# Substitutions in a minibinder against a Leifsonia helix-turn-helix domain-containing protein

A phenylalanine is the only aromatic residue in a mostly helical site on the target, a helix-turn-helix domain-containing protein from Leifsonia. A 91-residue minibinder faces this site with its second and third helices. All structures and changes in binding described here are computed, and none is confirmed by measurement.

Target sequence: MRSFLSVNEAADELRVQPRTVRDYIRSGRLAATRIGKQYRIRVEDLRLLTGAPASAPTTVAGDGAATTATVILDIDAHDSSIAERLTTLVTAQGFVSGVDAHLSRAAGSRTLRVILSGSAGSVLEAASTIHRAVEAIHA

Starting binder: MEGKLMKEVYAIVKEKSKEAEKIFRAWEKNPKKVPKEKKRRIILTYVDLLEVYLKRKNLLEFYGASEKTKKENDRVMKAAFAKVMEMVNAV

Here is the predicted structure of the unmutated complex.
Amino acid sequence: MRSFLSVNEAADELRVQPRTVRDYIRSGRLAATRIGKQYRIRVEDLRLLTGAPASAPTTVAGDGAATTATVILDIDAHDSSIAERLTTLVTAQGFVSGVDAHLSRAAGSRTLRVILSGSAGSVLEAASTIHRAVEAIHA
Amino acid sequence: MEGKLMKEVYAIVKEKSKEAEKIFRAWEKNPKKVPKEKKRRIILTYVDLLEVYLKRKNLLEFYGASEKTKKENDRVMKAAFAKVMEMVNAV
């Protein structure tokens, strides 16, 4: 199964022009890896951009996990260096805990919006961890 | 250029890991003595290390690396994340 798309393939998925995909990458709305002259875009990152629900977590909330939660954190990211580091931390948090994380930032805005969803226990723990990390980085 | 990029990532991983470990060990021995500016610096150093592992993850997937290699990168990334959490949660 192919995990990566080219800029043209991503544009086809989003039904936009390739220039628009490049603009998303430049603005930080779409994560991509540059290999030589080409961008490679993870399918998972494309889904985050479209706002498609990451409702296909591999974790089956079955058995005792009846409660789900959605938490929105709006973080003042002071400058772009801090915003990049917070993005890295949130991405790693999502990977480690299996919590679905969506990040967005309006152009020119200092505010990083983080939307966490999943089992209530995991979401609340992740939100608490992100908040404490923000406090420690800003201090 | 693929070999050069991987060499650059390896060198950054080595440098950041060594710096972070040294500072973390000093904190571990005397957690209440570490000034909050050094605590912030340790956290940021490990976050920078996490970024390198996330980039390496993307490269390993792009080049079709073995599952063993991809799992090893995931393992070290989780360990670095755990160090961030220890520092964040320290009293």

Each design alters the working design, the best so far, and is compared with it.

## Design 1: Arg25Lys, Val34Asn and Phe81Leu

Binder Arg25 in helix 1 and Val34 in a loop have no steady target contact, while Phe81 in helix 3 packs against target Leu89, Ala92, Gln93 and Val96. The complex with this triple variant is predicted to be tighter, and it becomes the working design. Lys25 and Asn34 stay clear of the target, and the smaller Leu81 keeps only target Gln93 and Val96. No substitution can be credited alone.

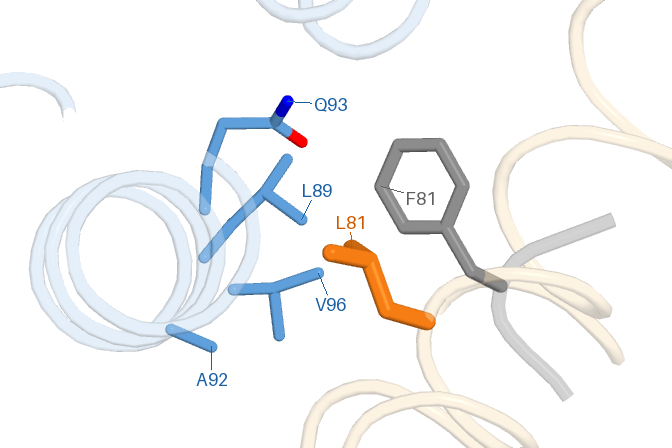
Phe81Leu with target Leu89, Ala92, Gln93 and Val96, showing the old side chain in gray, the new in orange and target residues in blue. These views use one predicted model apiece and draw its polar contacts as dashes; the description keeps to bonds found in a majority of the models.

## Design 2: Asn89Asp

Binder Asn89 in helix 3 hydrogen-bonds to target Arg132. Introducing Asn89Asp leaves predicted affinity about unchanged, so the working design stays. Asp89 forms a salt bridge with that arginine, and the pose shifts, adding packing at target Arg85, Arg132 and Ala136. An exposed ion pair may be worth little more than the hydrogen bond it replaces.

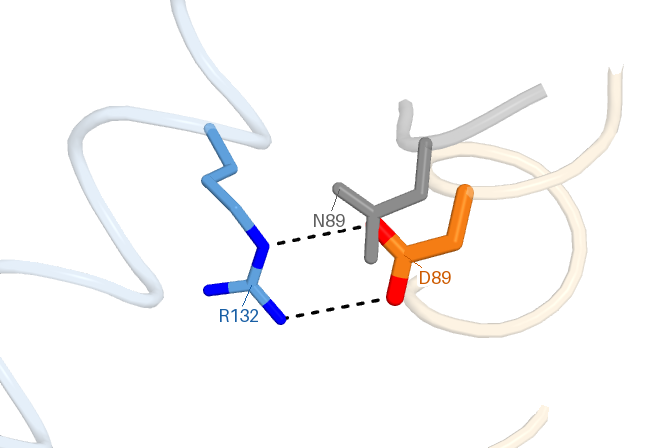
Asn89Asp with target Arg132.

## Design 3: Pro35Arg

Binder Pro35 in helix 2 has no lasting contact with the target. The Pro35Arg variant is predicted to bind more strongly and becomes the working design. Arg35 makes no steady contact either, but the pose shifts and binder Met85 meets target Glu125. Any benefit is probably indirect, perhaps through a change at the start of the helix.

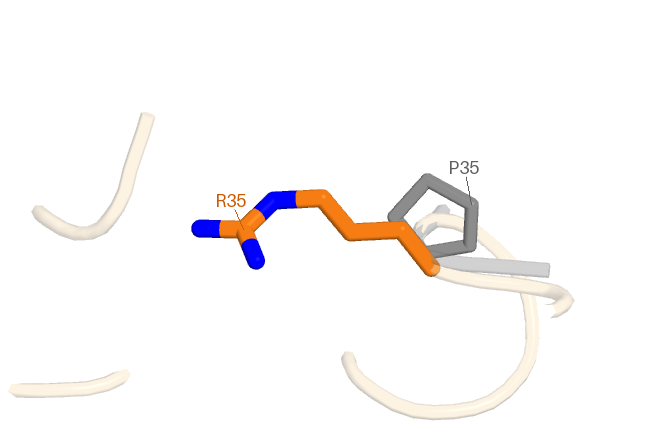
Pro35Arg, with no target residue near enough to draw.

## Design 4: Asp48Glu

Binder Asp48 in helix 2 forms a salt bridge with target Arg85. The modelled complex with Asp48Glu is much weaker, and the substitution is dropped. Glu48 only grazes the arginine, the pose moves, and binder Ile43 loses target Ile137. The charge is conserved, so the extra methylene probably misplaces the carboxylate.

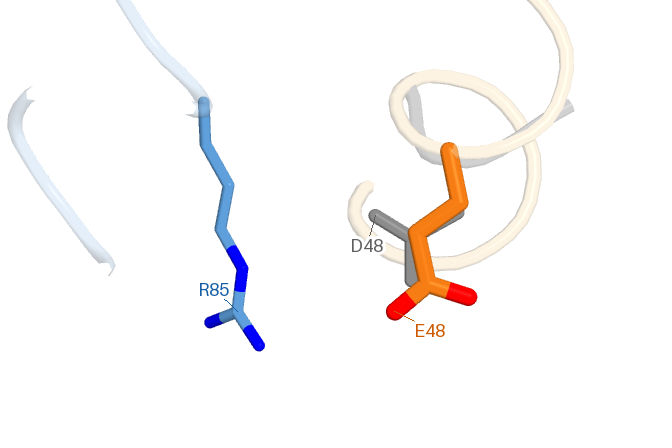
Asp48Glu with target Arg85.

## Design 5: Asn73His

Binder Asn73 in helix 3 makes no steady target contact. Introducing Asn73His greatly increases predicted affinity, and this becomes the working design. His73 also stays off the target, but the pose shifts. Binder Arg40 moves its hydrogen bond from the backbone of target Ile137 to that of Ala136, and now packs against target Ala136 and Ala139 instead of Ile137. Binder Lys36 leaves target Ala139. The new seating may account for the gain, though the contacts do not show how histidine causes it.

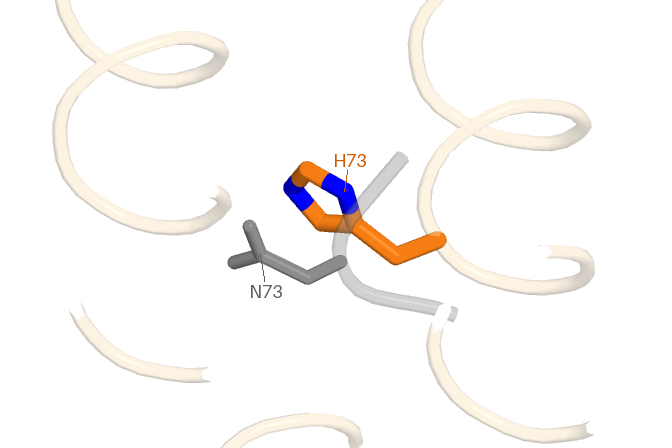
Asn73His, with no target residue close enough to show.

## Design 6: Met85Arg

Binder Met85 in helix 3 now only brushes target Thr129 and Arg132. The Met85Arg variant is expected to bind less strongly and is set aside. The new arginine forms a salt bridge with target Glu125, and binder Val88 gains contact with target Arg132. However, binder Asn89 loses its hydrogen bond to that residue, and binder Leu50 loses target Leu89. These losses seem to outweigh the new ion pair.

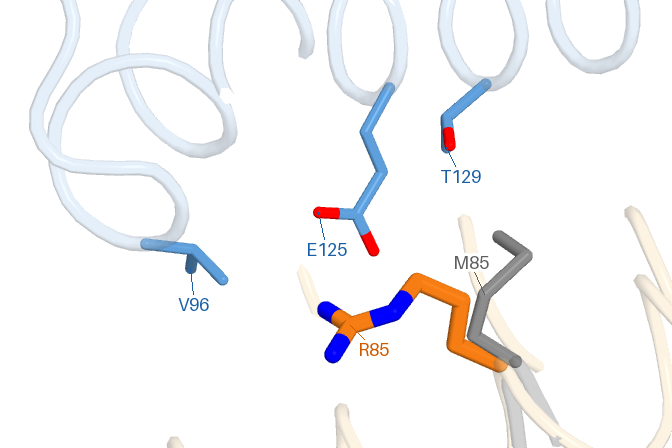
Met85Arg with target Val96, Glu125 and Thr129.

## Design 7: Leu44Val

Binder Leu44 in helix 2 packs against target Ala136 and Ile137. The complex with Leu44Val is predicted to be looser, so leucine stays. Val44 makes only glancing contact with target Ala136. It is probably too short to cover this nonpolar patch, and its β-branching is also less suited to a helix.

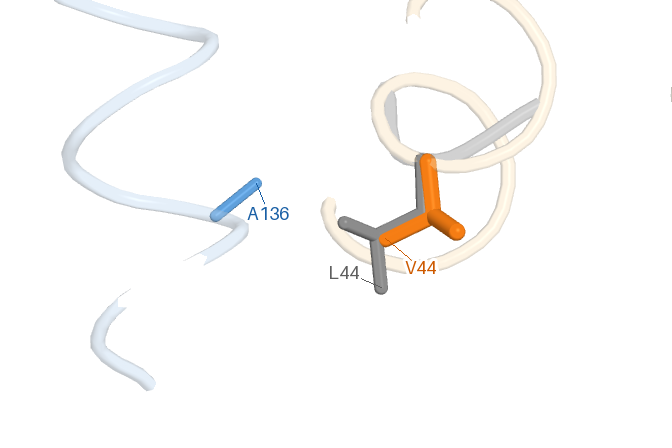
Leu44Val with target Ala136.

## Design 8: Tyr53Phe

Binder Tyr53 in helix 2 lies against target Ala92, Phe95 and Val96. Introducing Tyr53Phe leaves computed affinity about the same, and the working design keeps tyrosine. Phe53 touches the same residues, which suggests that the ring does the packing and the hydroxyl adds little.

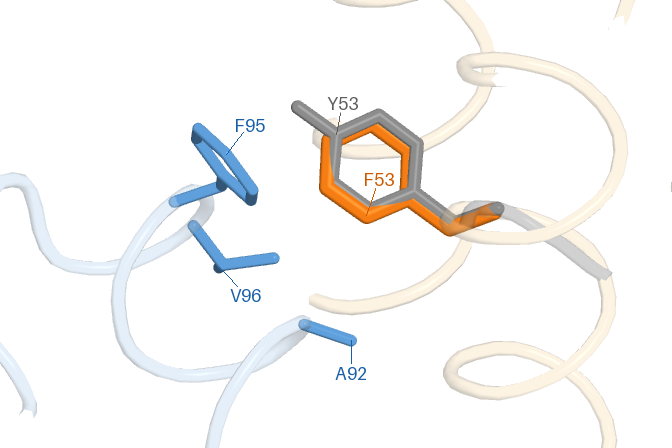
Tyr53Phe with target Ala92, Phe95 and Val96.

## Design 9: Leu81Asn

In the current pose, binder Leu81 in helix 3 just reaches target Val96. Binding is predicted to be weaker for Leu81Asn, which is not kept. Asn81 has no steady target contact, although binder Leu50 picks up target Gln93. So small a lost contact hardly explains the result; leucine may also support the binder's own helix packing.

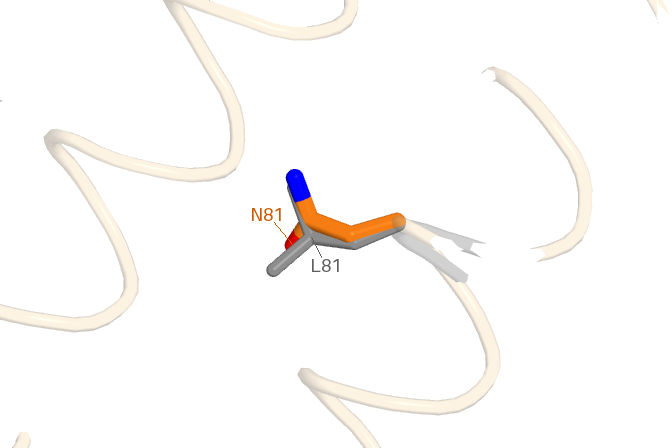
Leu81Asn, with no target residue within drawing range.

## Design 10: Leu81Met

Methionine now replaces the same binder leucine, with its light touch on target Val96. The Leu81Met complex is predicted to be far less tight, and leucine remains. Met81 reaches target Leu89, Gln93 and Val96, but the pose shifts. Binder Arg40 loses its hydrogen bond to target Ala136 and its packing on Ala139, and both it and binder Ile43 return to target Ile137. The added packing appears to cost the seating reached in design 5.

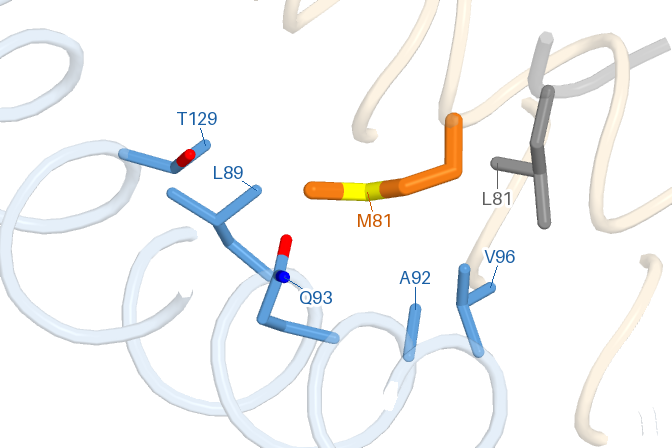
Leu81Met with target Leu89, Ala92, Gln93, Val96 and Thr129.

## Design 11: Leu81Lys

Binder Leu81, at the margin of target Val96, next becomes lysine. Introducing Leu81Lys sharply lowers predicted affinity, and it is discarded. Lys81 packs against target Val96, but binder Leu50 loses target Leu89 and binder Lys39 comes near the like charge of target Arg132. A charge in these nonpolar surroundings probably disturbs neighboring packing.

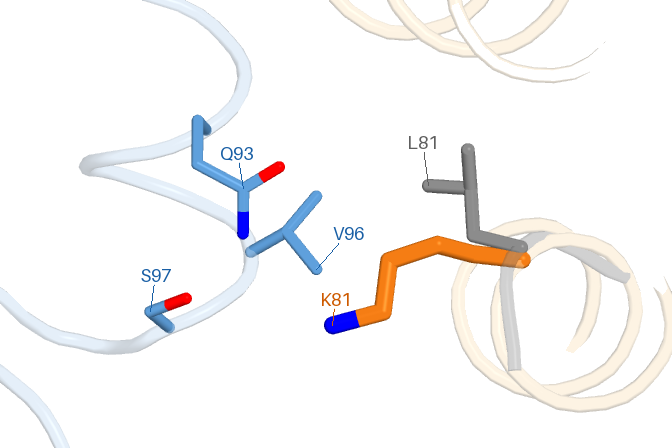
Leu81Lys with target Gln93, Val96 and Ser97.

## Design 12: Leu44Met, Val47Leu and Leu50Glu

In binder helix 2, Leu44 contacts target Ala136 and Ile137, Val47 contacts target Ala133, and Leu50 contacts target Leu89 and Ala92. This variant is predicted to bind much less strongly, and none of its substitutions is kept. No reliable pose emerges, so new contacts cannot be assigned. Burying Glu50 against nonpolar residues is a plausible cause, but its effect is not isolated.

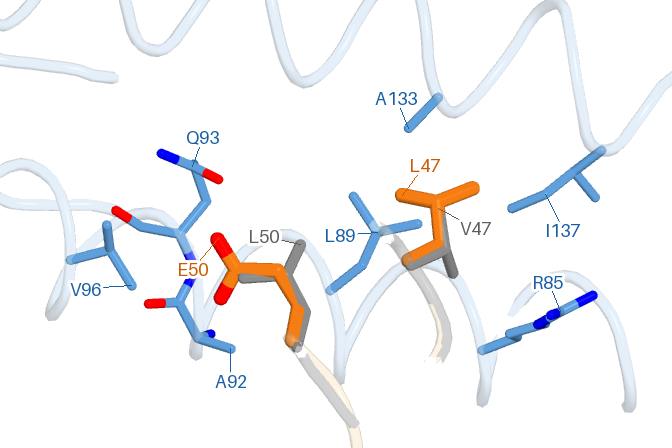
Val47Leu and Leu50Glu, laid onto the earlier pose, with target Arg85, Leu89, Ala92, Gln93, Val96, Ala133 and Ile137.

## Design 13: Leu44Phe, Tyr53Phe and Lys78Ser

Binder Leu44 covers target Ala136 and Ile137, binder Tyr53 covers target Ala92, Phe95 and Val96, and Lys78 in binder helix 3 skims the last two. The modelled complex with this variant is much weaker, so the working design stands. Phe44 retains both partners, Phe53 keeps only target Val96, and Ser78 has no steady contact. Since Tyr53Phe alone is about neutral, the loss probably involves one or both of the other substitutions.

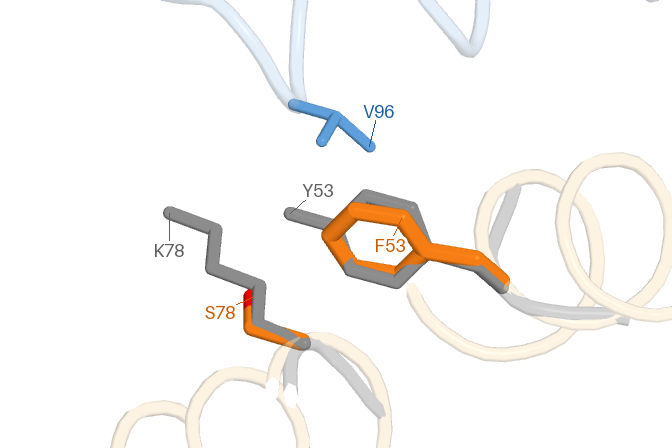
Tyr53Phe and Lys78Ser with target Val96.

## Design 14: Ile43Tyr

Binder Ile43 in helix 2 rests against target Arg132 and Ala136. Introducing Ile43Tyr greatly decreases expected affinity, and isoleucine stays. Tyr43 still meets target Arg132 but trades Ala136 for Ala133. The large ring probably fits poorly where a compact side chain lets the helices sit close.

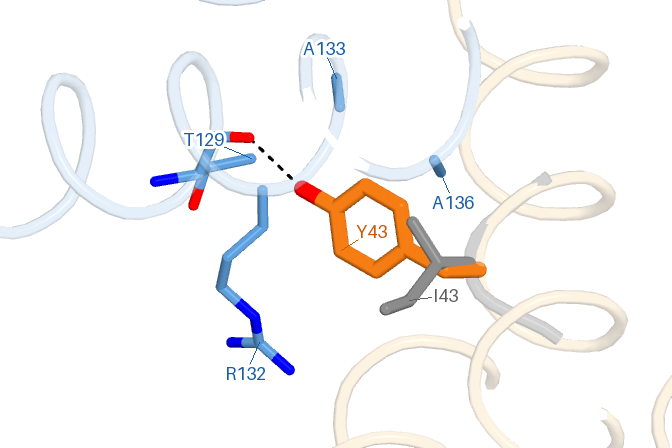
Ile43Tyr with target Thr129, Arg132, Ala133 and Ala136.

## Design 15: Val88Ile

Binder Val88 in helix 3 has only marginal contact with target Arg132. The Val88Ile variant is predicted to bind about as strongly as the working design and is not adopted. Ile88 is just as marginal, while binder Met85 gains packing on target Thr129. This edge position seems to have room for an extra carbon but little use for it.

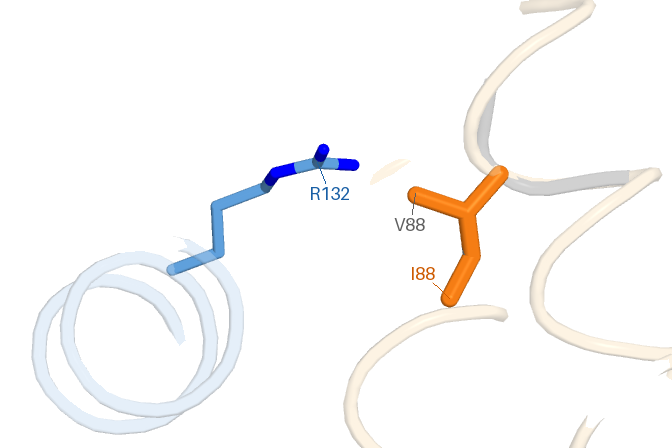
Val88Ile with target Arg132.

## Design 16: Asp48Tyr

Tyrosine replaces binder Asp48, the salt-bridge partner of target Arg85. The Asp48Tyr complex is predicted to be less tight, and aspartate is retained. Tyr48 finds no steady contact, and binder Lys39 approaches target Arg132, a like charge. As with glutamate, losing the salt bridge is the likely cost, though the contacts do not clearly explain why tyrosine costs less.

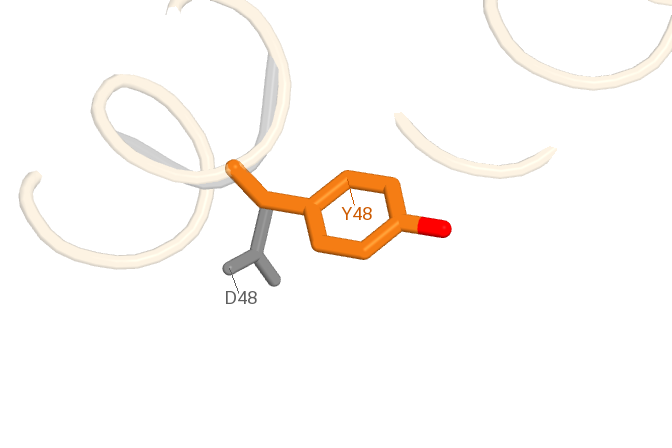
Asp48Tyr, with no target residue near enough to draw.

## Design 17: Leu81Glu

Binder Leu81, in slight contact with target Val96, becomes glutamate. Introducing Leu81Glu causes a large drop in predicted affinity, and it is not carried forward. The variant has no dependable pose to inspect. Together with lysine, it suggests that either charge is poorly tolerated here, while methionine suggests that shape matters too.

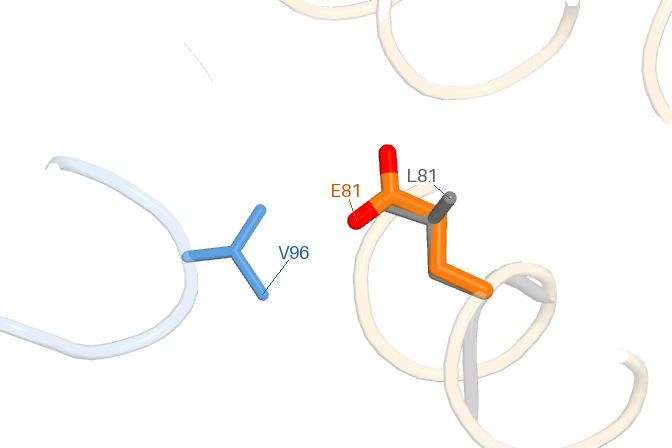
Leu81Glu, laid onto the earlier pose, with target Val96.

## Design 18: Glu51Lys

Binder Glu51 in helix 2 forms a salt bridge with target Arg85 and packs against target Thr88. The Glu51Lys variant is predicted to bind far less strongly, so glutamate stays. Lys51 pairs with target Glu84 instead, and the pose shifts, returning the hydrogen bond of binder Arg40 from target Ala136 to Ile137. The new ion pair apparently cannot make up for the lost one and the altered seating.

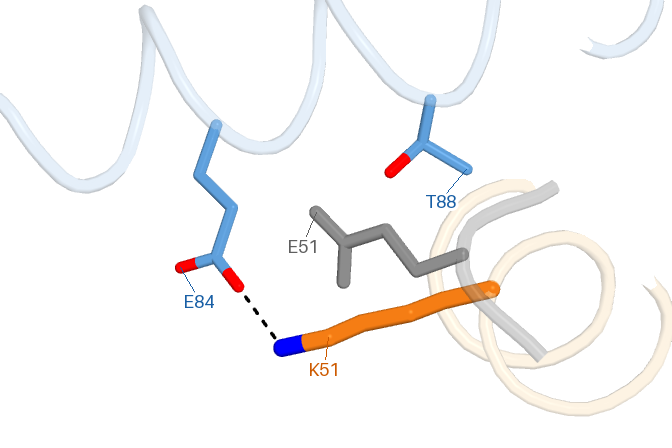
Glu51Lys with target Glu84 and Thr88.

## What the target wants

The best overall is design 5, which carries Arg25Lys, Val34Asn, Pro35Arg, Asn73His and Phe81Leu. It has a confidently modelled interface and is predicted to bind far more tightly than the starting binder.

Final binder: MEGKLMKEVYAIVKEKSKEAEKIFKAWEKNPKKNRKEKKRRIILTYVDLLEVYLKRKNLLEFYGASEKTKKEHDRVMKAALAKVMEMVNAV

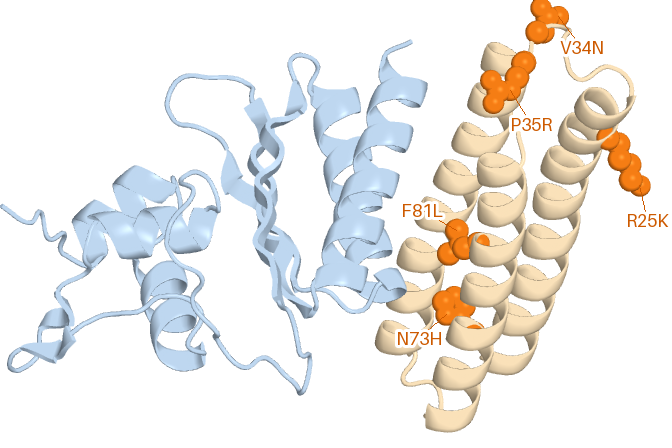
The final complex, with the target pale blue, the binder pale orange and side chains that differ from the start as orange spheres.

Binder helix 2 carries most of the interface. The predictions favor two acids facing target Arg85: a short aspartate at binder position 48 and a glutamate at 51. They also favor medium aliphatic side chains at binder 43 and 44, against target Arg132, Ala136 and Ile137. Binder Val47 and Leu50 extend this nonpolar face over target Ala133, Leu89 and Ala92, though neither is tested alone.

Around target Phe95, either tyrosine or phenylalanine serves at binder 53, alongside binder Leu54 and Lys57, which are never varied. Polar contacts complete the modelled interface: binder Arg40 to the backbone of target Ala136, binder Tyr46 to target Gln93, and binder Asn89, for which aspartate does about as well, to target Arg132.

Away from the main contacts, the predictions favor binder Arg35, His73 and Leu81, probably for their effects on fold and pose. They disfavor charged residues, asparagine or methionine at binder 81, tyrosine at 43, valine at 44, and lengthening, removing or reversing the acids as tried at 48 and 51. They also weigh against new salt bridges or extra packing that come at the expense of existing contacts.